# Antibody Fv designs against sporulation protein YqfC

Target, YqfC from Eubacteriales (possibly a single domain): MESIGRSLDIPQDTFGGCAHIELRGNREAIVDGCCGVLEYCDDAIALNTGRLTVRFRGCDLTILSMQNGQAVIKGMISSLEYGN

Starting Fv, numbered sequentially along each chain: VH: QVQLVQSGAEVKKPGASVKVSCKASGYTSSSRPLSWVRQAPGQGIEWMGWIALHVPIKNYAQKVQGRVTMTTDRSTSTAYMDLRSLRSDDTAVYYCARNIRRESSSSGKKKEQLVWGQGTTVTVSS VL: DVVMTQSPLSLPVTLGQPASISCRSSQSEYSRYNNNTSNWFQQRPGQSPRRLIYKASLQDSGVPDRFSGSGSGTDFTLKISRVEAEDVGFYYCMQKFLLSYTFGGGTKVEIK

Predicted starting complex, target first:
């Protein structure tokens, strides 16, 4: 029911999207609102989420799935960093 | 003992297309992308693109954008590079390559190894 | 857009002596923050390329210890501590920028 309370608050497209990022420990990240991949290496994966870049750093990183604007990243995640 | 085995040499005329295959054999549990490069006679190495194996992600070099298509067939463990509208300056040896991770028991650290196909000579001539 | 410039283009060497090859990337700010993008390759006559160094300084599996890499940002160096006859061939630097890869023009190493 919380999703109903947020549907009227903010225009989604004015100044960039808000990605939803779920971290399951340091081994998995689920990113909703992914628009594309900017970097894809075993130690760094960067995603375009609208106006922000979300960069995961670590080791053994891979994208397990990518569909419907959702990316699932798995591996040993050491940091998450936002950029423009 | 991962091996990448490429298709045989091809002779093509300008304007034709070529499709080079790269089949992985041996144990390949890696999800790492597969890369394609080429080397014209007497020239350096030129990157052409890479393709992810399990998700629909790929990137092509700007010089060949619009003429190249990279695909995979997971049922046969084979990657393909299709280069269209061939020109004489596409004459080259084409290589596939894939990064794998090897475990070192002596150091306790995992090391990377880039495994290469044997190369496919494509000759474009009138 | 990225240009990798190698120096020298030709390097005559004496067996048993050290050798050094330099590479400069035209990409400035991004390369400064990501040393993990730099690689060195060897190609012996008639053979497929072979990676020697990745992430600026790490050796690929099976690469002899006499090969070492260093550098950061836009400037990178491959060193051979003691040249052996089997080291004859071409050497290429390569750098990854986001989703793209760029090779240098190559350095020919030959025994003087």
């Amino acid at each position: 029911m919380e999703s109903i309370g947020r549907s009227l608050d903010i225009p989604q497209d004015t100044f960039g999207g808000c990605a939803h990022i779920e971290l399951r420990g340091n081994r998995e990240a689920i990113v909703d609102g992914c628009c594309g991949v900017l970097e894809y290496c075993d130690d760094a994966i960067a995603l375009n989420t609208g106006r922000l870049t979300v960069r995961f750093r670590g080791c053994d990183l891979t994208i397990l799935s990518m569909q419907n604007g959702q990316a699932v990243i798995k591996g040993m995640i050491s940091s998450l960093e936002y950029g423009n | 003992q991962v091996q990448l085995v490429q298709s045989g040499a091809e002779v093509k005329k300008p304007g034709a297309s070529v499709k080079v295959s790269c089949k992985a054999s041996g144990y390949t549990s890696s999800s790492r992308p597969l890369s394609w490069v080429r080397q014209a006679p007497g020239q350096g190495i030129e990157w052409m693109g890479w393709i992810a194996l399990h998700v629909p992600i790929k990137n092509y070099a700007q010089k060949v954008q619009g003429r190249v298509t990279m695909t995979t067939d997971r049922s046969t463990s084979t990657a393909y590079m299709d280069l269209r509208s061939l020109r004489s300056d596409d004459t080259a040896v084409y290589y596939c390559a894939r990064n794998i991770r090897r475990e070192s028991s002596s150091s306790g650290k995992k090391k990377e190894q880039l495994v290469w196909g044997q190369g496919t000579t494509v000759t474009v001539s009138s | 857009d990225v240009v990798m410039t190698q120096s020298p283009l030709s390097l005559p060497v004496t067996l048993g002596q050290p050798a050094s090859i330099s590479c400069r990337s035209s990409q400035s700010e991004y390369s400064r923050y990501n040393n993990n993008t730099s690689n060195w390759f060897q190609q012996r006559p008639g053979q497929s390329p072979r990676r020697l160094i990745y992430k600026a300084s790490l050796q690929d599996s099976g690469v002899p210890d006499r090969f070492s890499g260093s550098g950061s940002g836009t400037d990178f160096t491959l060193k051979i501590s003691r040249v052996e006859a089997e080291d004859v061939g071409f050497y290429y630097c390569m750098q990854k920028f986001l989703l793209s890869y760029t090779f240098g023009g190559g350095t020919k190493v030959e025994i003087k």

All structures and binding effects described here were predicted by computer, not measured at the bench.

## VL Y33F + VL L98I

The predicted effect of VL Y33F + VL L98I on affinity was strongly detrimental. In the parent, here the starting design, VL Y33 (CDR-L1) grazed target R57, and VL L98 (CDR-L3) brushed target L38, E39 and Y40. The changes removed a hydroxyl and moved a branch nearer the backbone, and the candidate could not be placed reliably. Such light contacts did not explain so large a loss.

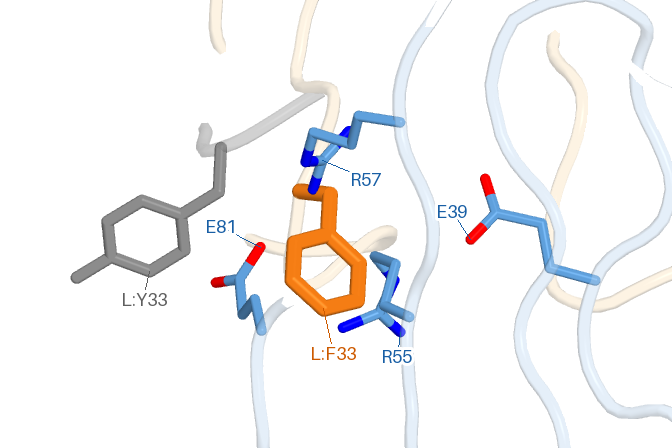
VL Y33F overlaid on the parent's pose near target E39, R55, R57 and E81, with the old side chain gray, the new one orange and target residues blue. Throughout, dashed lines are the polar contacts of just the one model drawn; some don't hold up in repeat predictions, and the text doesn't count them.

## VL K55F + VL L99R

With VL K55F + VL L99R, the parent was expected to remain by far the better binder. VL K55 (CDR-L2) had formed salt bridges with target D42 and D43, which phenylalanine could not replace. VL L99 (CDR-L3) had rested against target V37, L38 and E39, a partly greasy strand surface that probably suited leucine better than arginine. No dependable complex emerged.

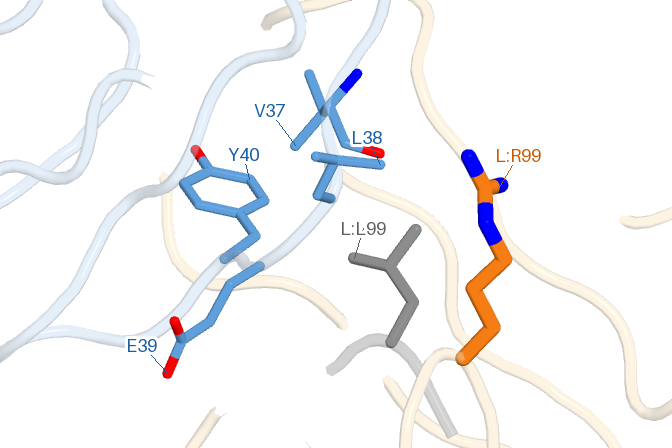
VL L99R overlaid on the parent's pose beside target V37, L38, E39 and Y40.

## VH P33I + VL K96W

In predicted binding, VH P33I + VL K96W versus the parent went heavily to the parent. VH P33 (CDR-H1) had sat against target Y40, and VL K96 (CDR-L3) against target C41. The candidate's placement was uncertain. Losing proline may have loosened the loop, or tryptophan may have been too bulky and lacked a charge useful among nearby acids.

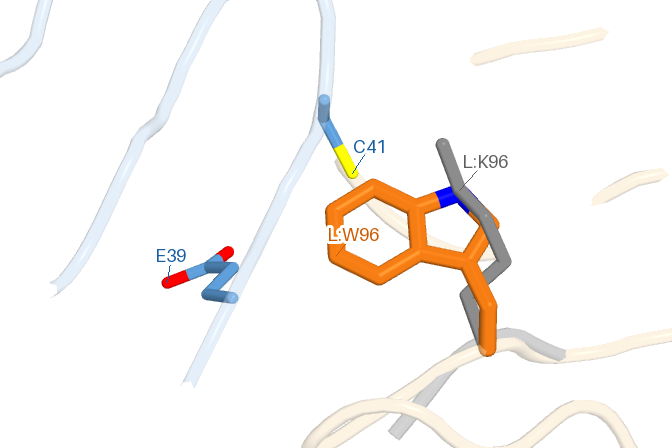
VL K96W overlaid on the parent's pose near target E39 and C41.

## VH A52F + VL L99D

After VH A52F + VL L99D, the modelled Fv held the target far more loosely than the parent did, with no settled binding mode. VH A52 (CDR-H2) had just reached target Y40, where a phenyl ring may not have fitted. Aspartate at VL 99 replaced the leucine lying on target V37, L38 and E39, and could have been repelled by that glutamate.

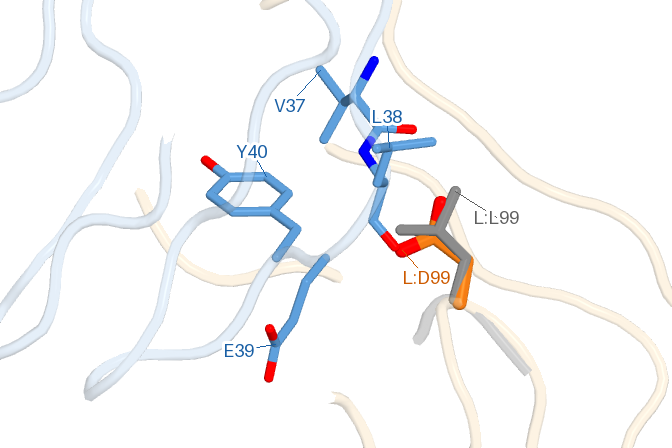
VL L99D overlaid on the parent's pose beside target V37, L38, E39 and Y40.

## VH I57L + VL N36L

The computed effect of VH I57L + VL N36L on affinity was beneficial, and this candidate became the parent. VH I57 (CDR-H2) had touched target V37, I63 and M66, whereas leucine lay against target V37 and Y40. VH V55 picked up target M66, and VL L99 reached target Y40. Better nonpolar packing around that tyrosine was a plausible cause. VL 36 (CDR-L1) had no persistent contact as either residue, though an indirect contribution remained possible.

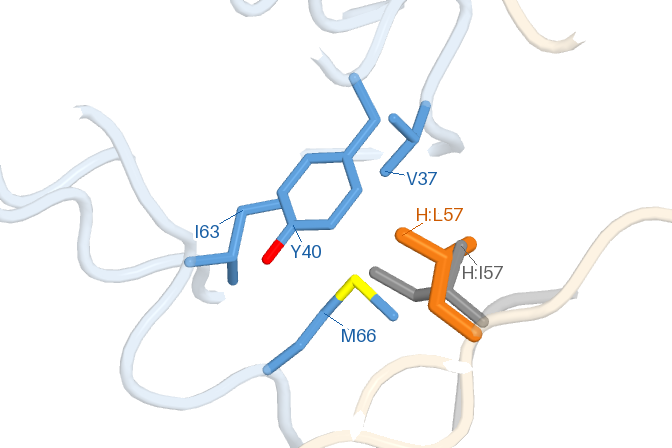
VH I57L with target V37, Y40, I63 and M66.

## VH R32H + VH W50I

With VH R32H + VH W50I, the parent was predicted to stay much the stronger binder. VH R32 (CDR-H1) had paired with target D60, and VH W50 (CDR-H2) had leaned on target Y40. Histidine is shorter and mostly neutral, and isoleucine lacks tryptophan's broad face, so either change could explain why no trustworthy complex formed.

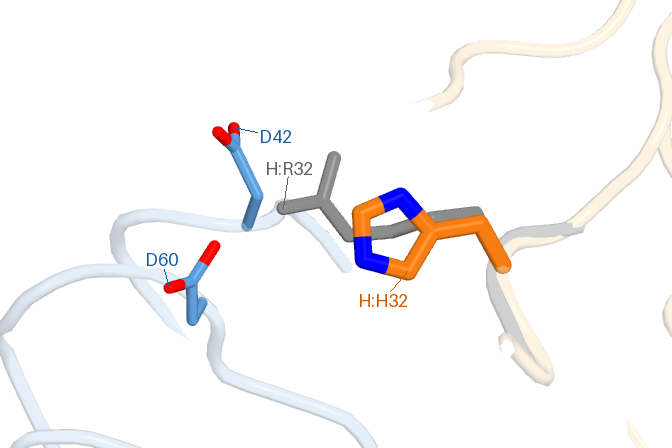
VH R32H overlaid on the parent's pose near target D42 and D60.

## VH R101K + VL L98F

Set against the parent, VH R101K + VL L98F lost in predicted binding. Lysine at VH 101 (CDR-H3) preserved arginine's salt bridge to target D60 and also nestled against it. Phenylalanine at VL 98 contacted target E39, as leucine had. Elsewhere VL Y33 settled against target R57, but VL K55 lost its bridge to target D42, a possible source of the decline.

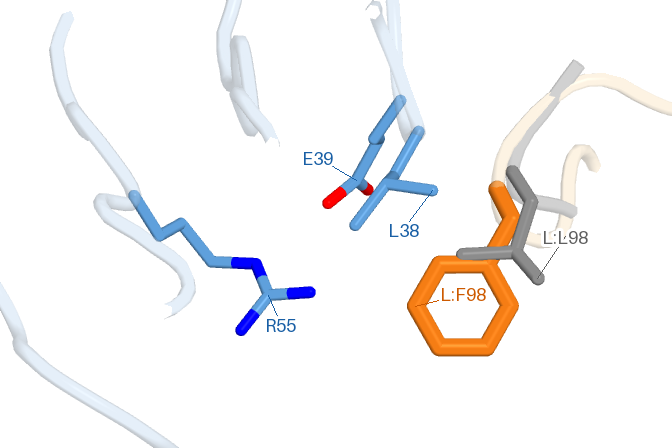
VL L98F with target L38, E39 and R55.

## VH V55I + VL R32Y

After VH V55I + VL R32Y, the Fv was expected to hold on about as tightly as the parent, which was retained. Isoleucine at VH 55 (CDR-H2) covered the same target I63, S65 and M66 as valine. Tyrosine at VL 32 (CDR-L1) gave up a backbone hydrogen bond to target R57. VH H54 gained a hydrogen bond to the target I63 backbone while VH R32 lost its bridge to target D60, so gains and losses may have cancelled.

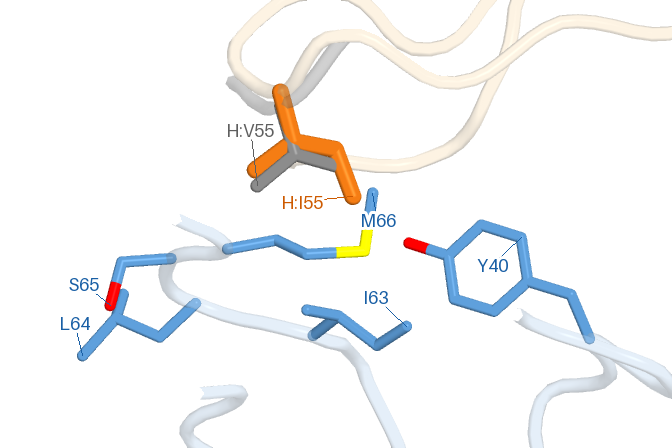
VH V55I with target Y40, I63, L64, S65 and M66.

## VH R101K + VH E112K

For VH R101K + VH E112K, the predicted effect on affinity was favorable, and both changes were carried forward. VH E112 (CDR-H3) had sat near the like charges of target D42 and D60, while lysine there formed a salt bridge with D42. VH K101 kept the bridge to target D60. VH R32 gained hydrogen bonds to the backbone of target D60 and L61, and VL L98 bonded backbone to backbone with target Y40. Turning repulsion into attraction was the likeliest explanation, although VH E112K was not tested alone.

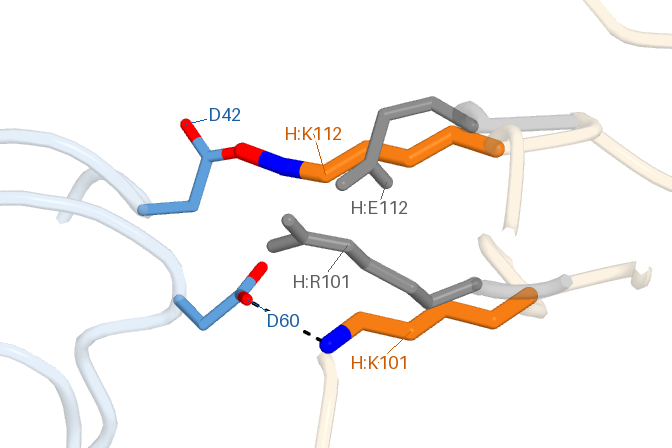
VH E112K and VH R101K with target D42 and D60.

## VH R32P + VL N34D

Adopting VH R32P + VL N34D was predicted to leave the parent the better binder. Proline at VH 32 lost arginine's packing on target D60 and its hydrogen bonds to the target D60 and L61 backbone. Aspartate at VL 34 (CDR-L1) lost a glancing contact with target R57. The Fv shifted, VL K55 traded target D42 for D43, and VH S31 and VL L98 let go of target T62 and E39, respectively. Removing the arginine plausibly unanchored CDR-H1.

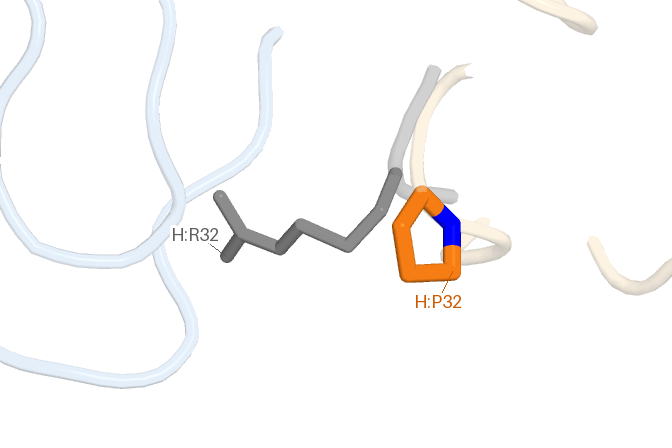
VH R32P with the parent laid onto the new pose and no target residue near enough to draw.

## VH S31N + VL L98G

Between VH S31N + VL L98G and the parent, the computed binding advantage lay with the parent. At VH 31 (CDR-H1), asparagine touched target T62 without serine's hydrogen bond. Glycine at VL 98 only skimmed target L38 and E39, losing the packing on E39 and the backbone bond with target Y40. As the Fv moved, VH R32 lost its bonds to the target backbone and VL K55 again switched from target D42 to D43. Glycine's flexibility may have weakened the grip on the strand.

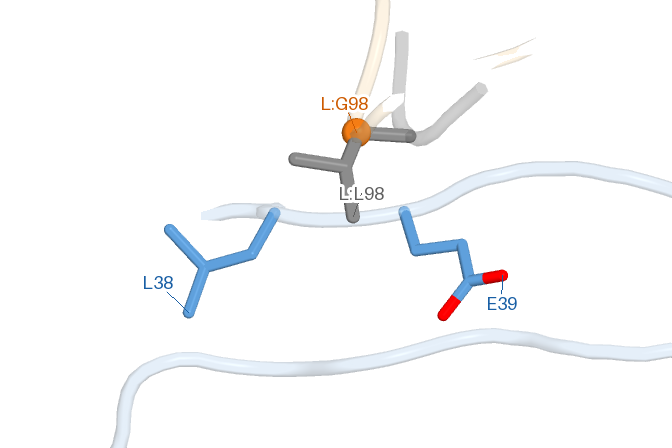
VL L98G with target L38 and E39.

## VL R32S + VL K96R

After VL R32S + VL K96R, the modelled grip roughly matched the parent's, and neither change was kept. Serine at VL 32 dropped a faint contact with target R57. Arginine at VL 96 retained lysine's contact with target C41 and added salt bridges to target E39 and D43. The Fv repositioned, and VL Y33 hydrogen-bonded to target E39. However, VH R32 lost its bonds to the target backbone and VL K55 its bridge to target D42, perhaps offsetting the gains.

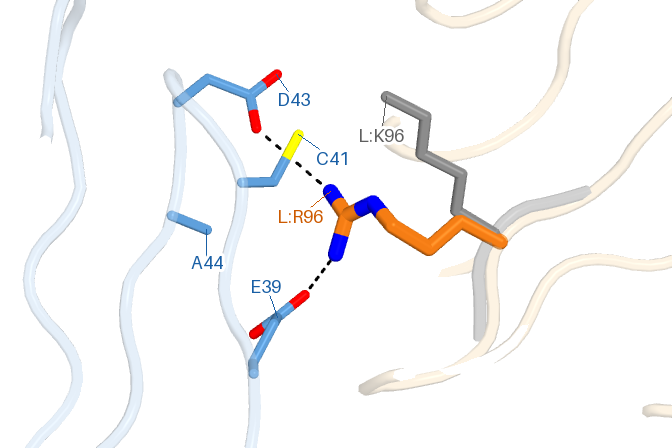
VL K96R with target E39, C41, D43 and A44, the parent laid onto the new pose.

## VH P33R + VL Y33K

The expected effect of VH P33R + VL Y33K on affinity was severely detrimental. Arginine at VH 33 still lay on target Y40 and added a hydrogen bond to its backbone. Lysine at VL 33 abandoned tyrosine's contacts with target E39 and R55, possibly repelled by the target's arginines. Contacts from VH S31 to target T62, VL K55 to target D42 and VL L98 to target E39 also vanished, suggesting disruption across both chains.

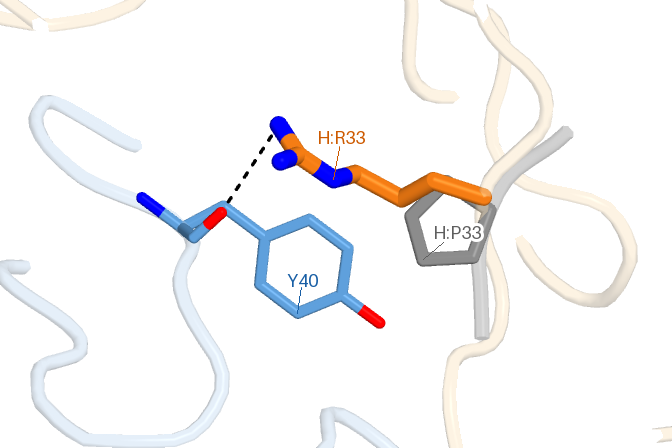
VH P33R with target Y40.

## VH S31N + VH K109R + VL Y30P + VL K96R

With VH S31N + VH K109R + VL Y30P + VL K96R, the parent was predicted to be far outperformed, and this candidate replaced it. VL R96 again bridged target E39 and D43 while touching C41, and VH N31 exchanged a hydrogen bond for packing on target T62. VH 109 (CDR-H3) and VL 30 (CDR-L1) had no lasting target contact before or after. Hydrogen bonds from VH R32 and VL L98 to the backbone of target D60 and Y40, respectively, were lost.

The new salt bridges probably helped, but VL K96R had earlier been part of a tie and VH S31N part of a loss. Proline may have helped by stiffening CDR-L1, though the contacts alone did not explain the size of the gain.

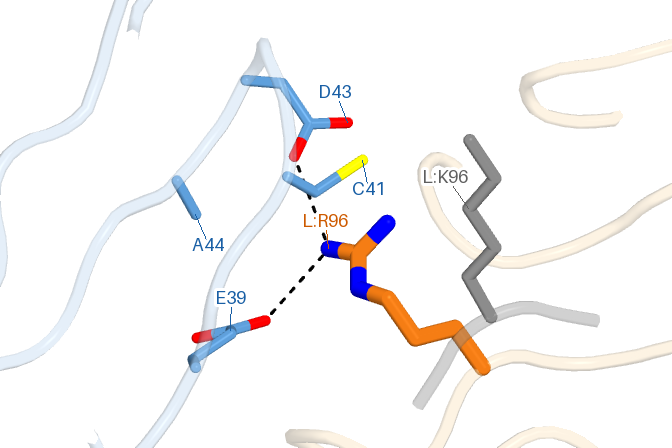
VL K96R with target E39, C41, D43 and A44.

## VH L57S + VL Y33F + VL L36R + VL L98F

In predicted binding, VH L57S + VL Y33F + VL L36R + VL L98F fell far behind the parent. VH L57 had covered target V37 and Y40, while VL Y33, L36 and L98 had rested on target R57, D43 and E39, respectively. The candidate had no reliable placement. Serine probably left the nonpolar patch uncovered, but VL Y33F and VL L98F had each appeared in earlier losses, so no single cause stood out.

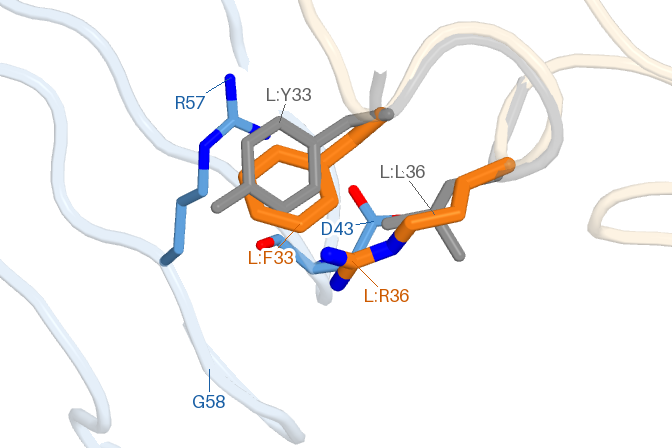
VL Y33F and VL L36R overlaid on the parent's pose near target D43, R57 and G58.

## The resulting design and the target's preferences

The best design carried VH S31N + VH I57L + VH R101K + VH K109R + VH E112K and VL Y30P + VL N36L + VL K96R. It was predicted to bind far better than the start, with a confidently modelled interface.

Its sequence: VH: QVQLVQSGAEVKKPGASVKVSCKASGYTSSNRPLSWVRQAPGQGIEWMGWIALHVPLKNYAQKVQGRVTMTTDRSTSTAYMDLRSLRSDDTAVYYCARNIKRESSSSGRKKKQLVWGQGTTVTVSS VL: DVVMTQSPLSLPVTLGQPASISCRSSQSEPSRYNNLTSNWFQQRPGQSPRRLIYKASLQDSGVPDRFSGSGSGTDFTLKISRVEAEDVGFYYCMQRFLLSYTFGGGTKVEIK

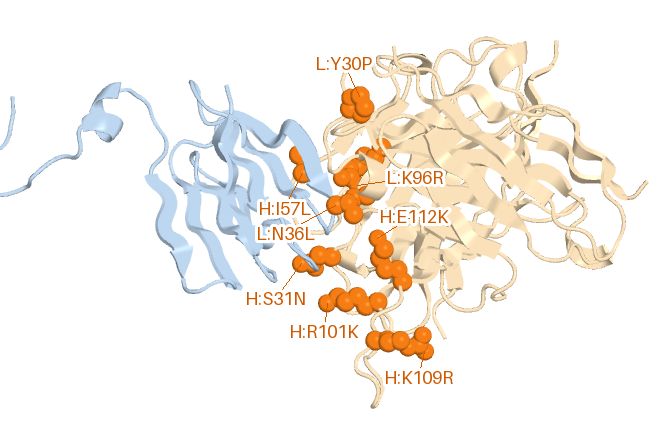
The whole final complex, with the target pale blue, the binder pale orange and side chains that differ from the start as orange spheres.

The predictions favored nonpolar cover for the target's strands. VH P33, VH W50, VH L57 and VL L99 surrounded target Y40, with both leucines also on target V37. VL L98 lay against target E39, and VL Y33 against target R57. Valine or isoleucine at VH 55 appeared to suit target I63 and S65, while serine or asparagine at VH 31 could reach target T62.

Around that core, the predictions favored long, positive side chains facing the target's acids: VH R32 at target D60, VH K112 at target D42, and VL R96 between target E39 and D43, with VL K55 also beside D43.

They disfavored an acid at VH 112, a charge at VL 99, serine at VH 57, added bulk at VH 52, and replacing VH R32, P33 or W50, or VL Y33, K55 or L98. Because changes always came in combination, each of these preferences remained an inference.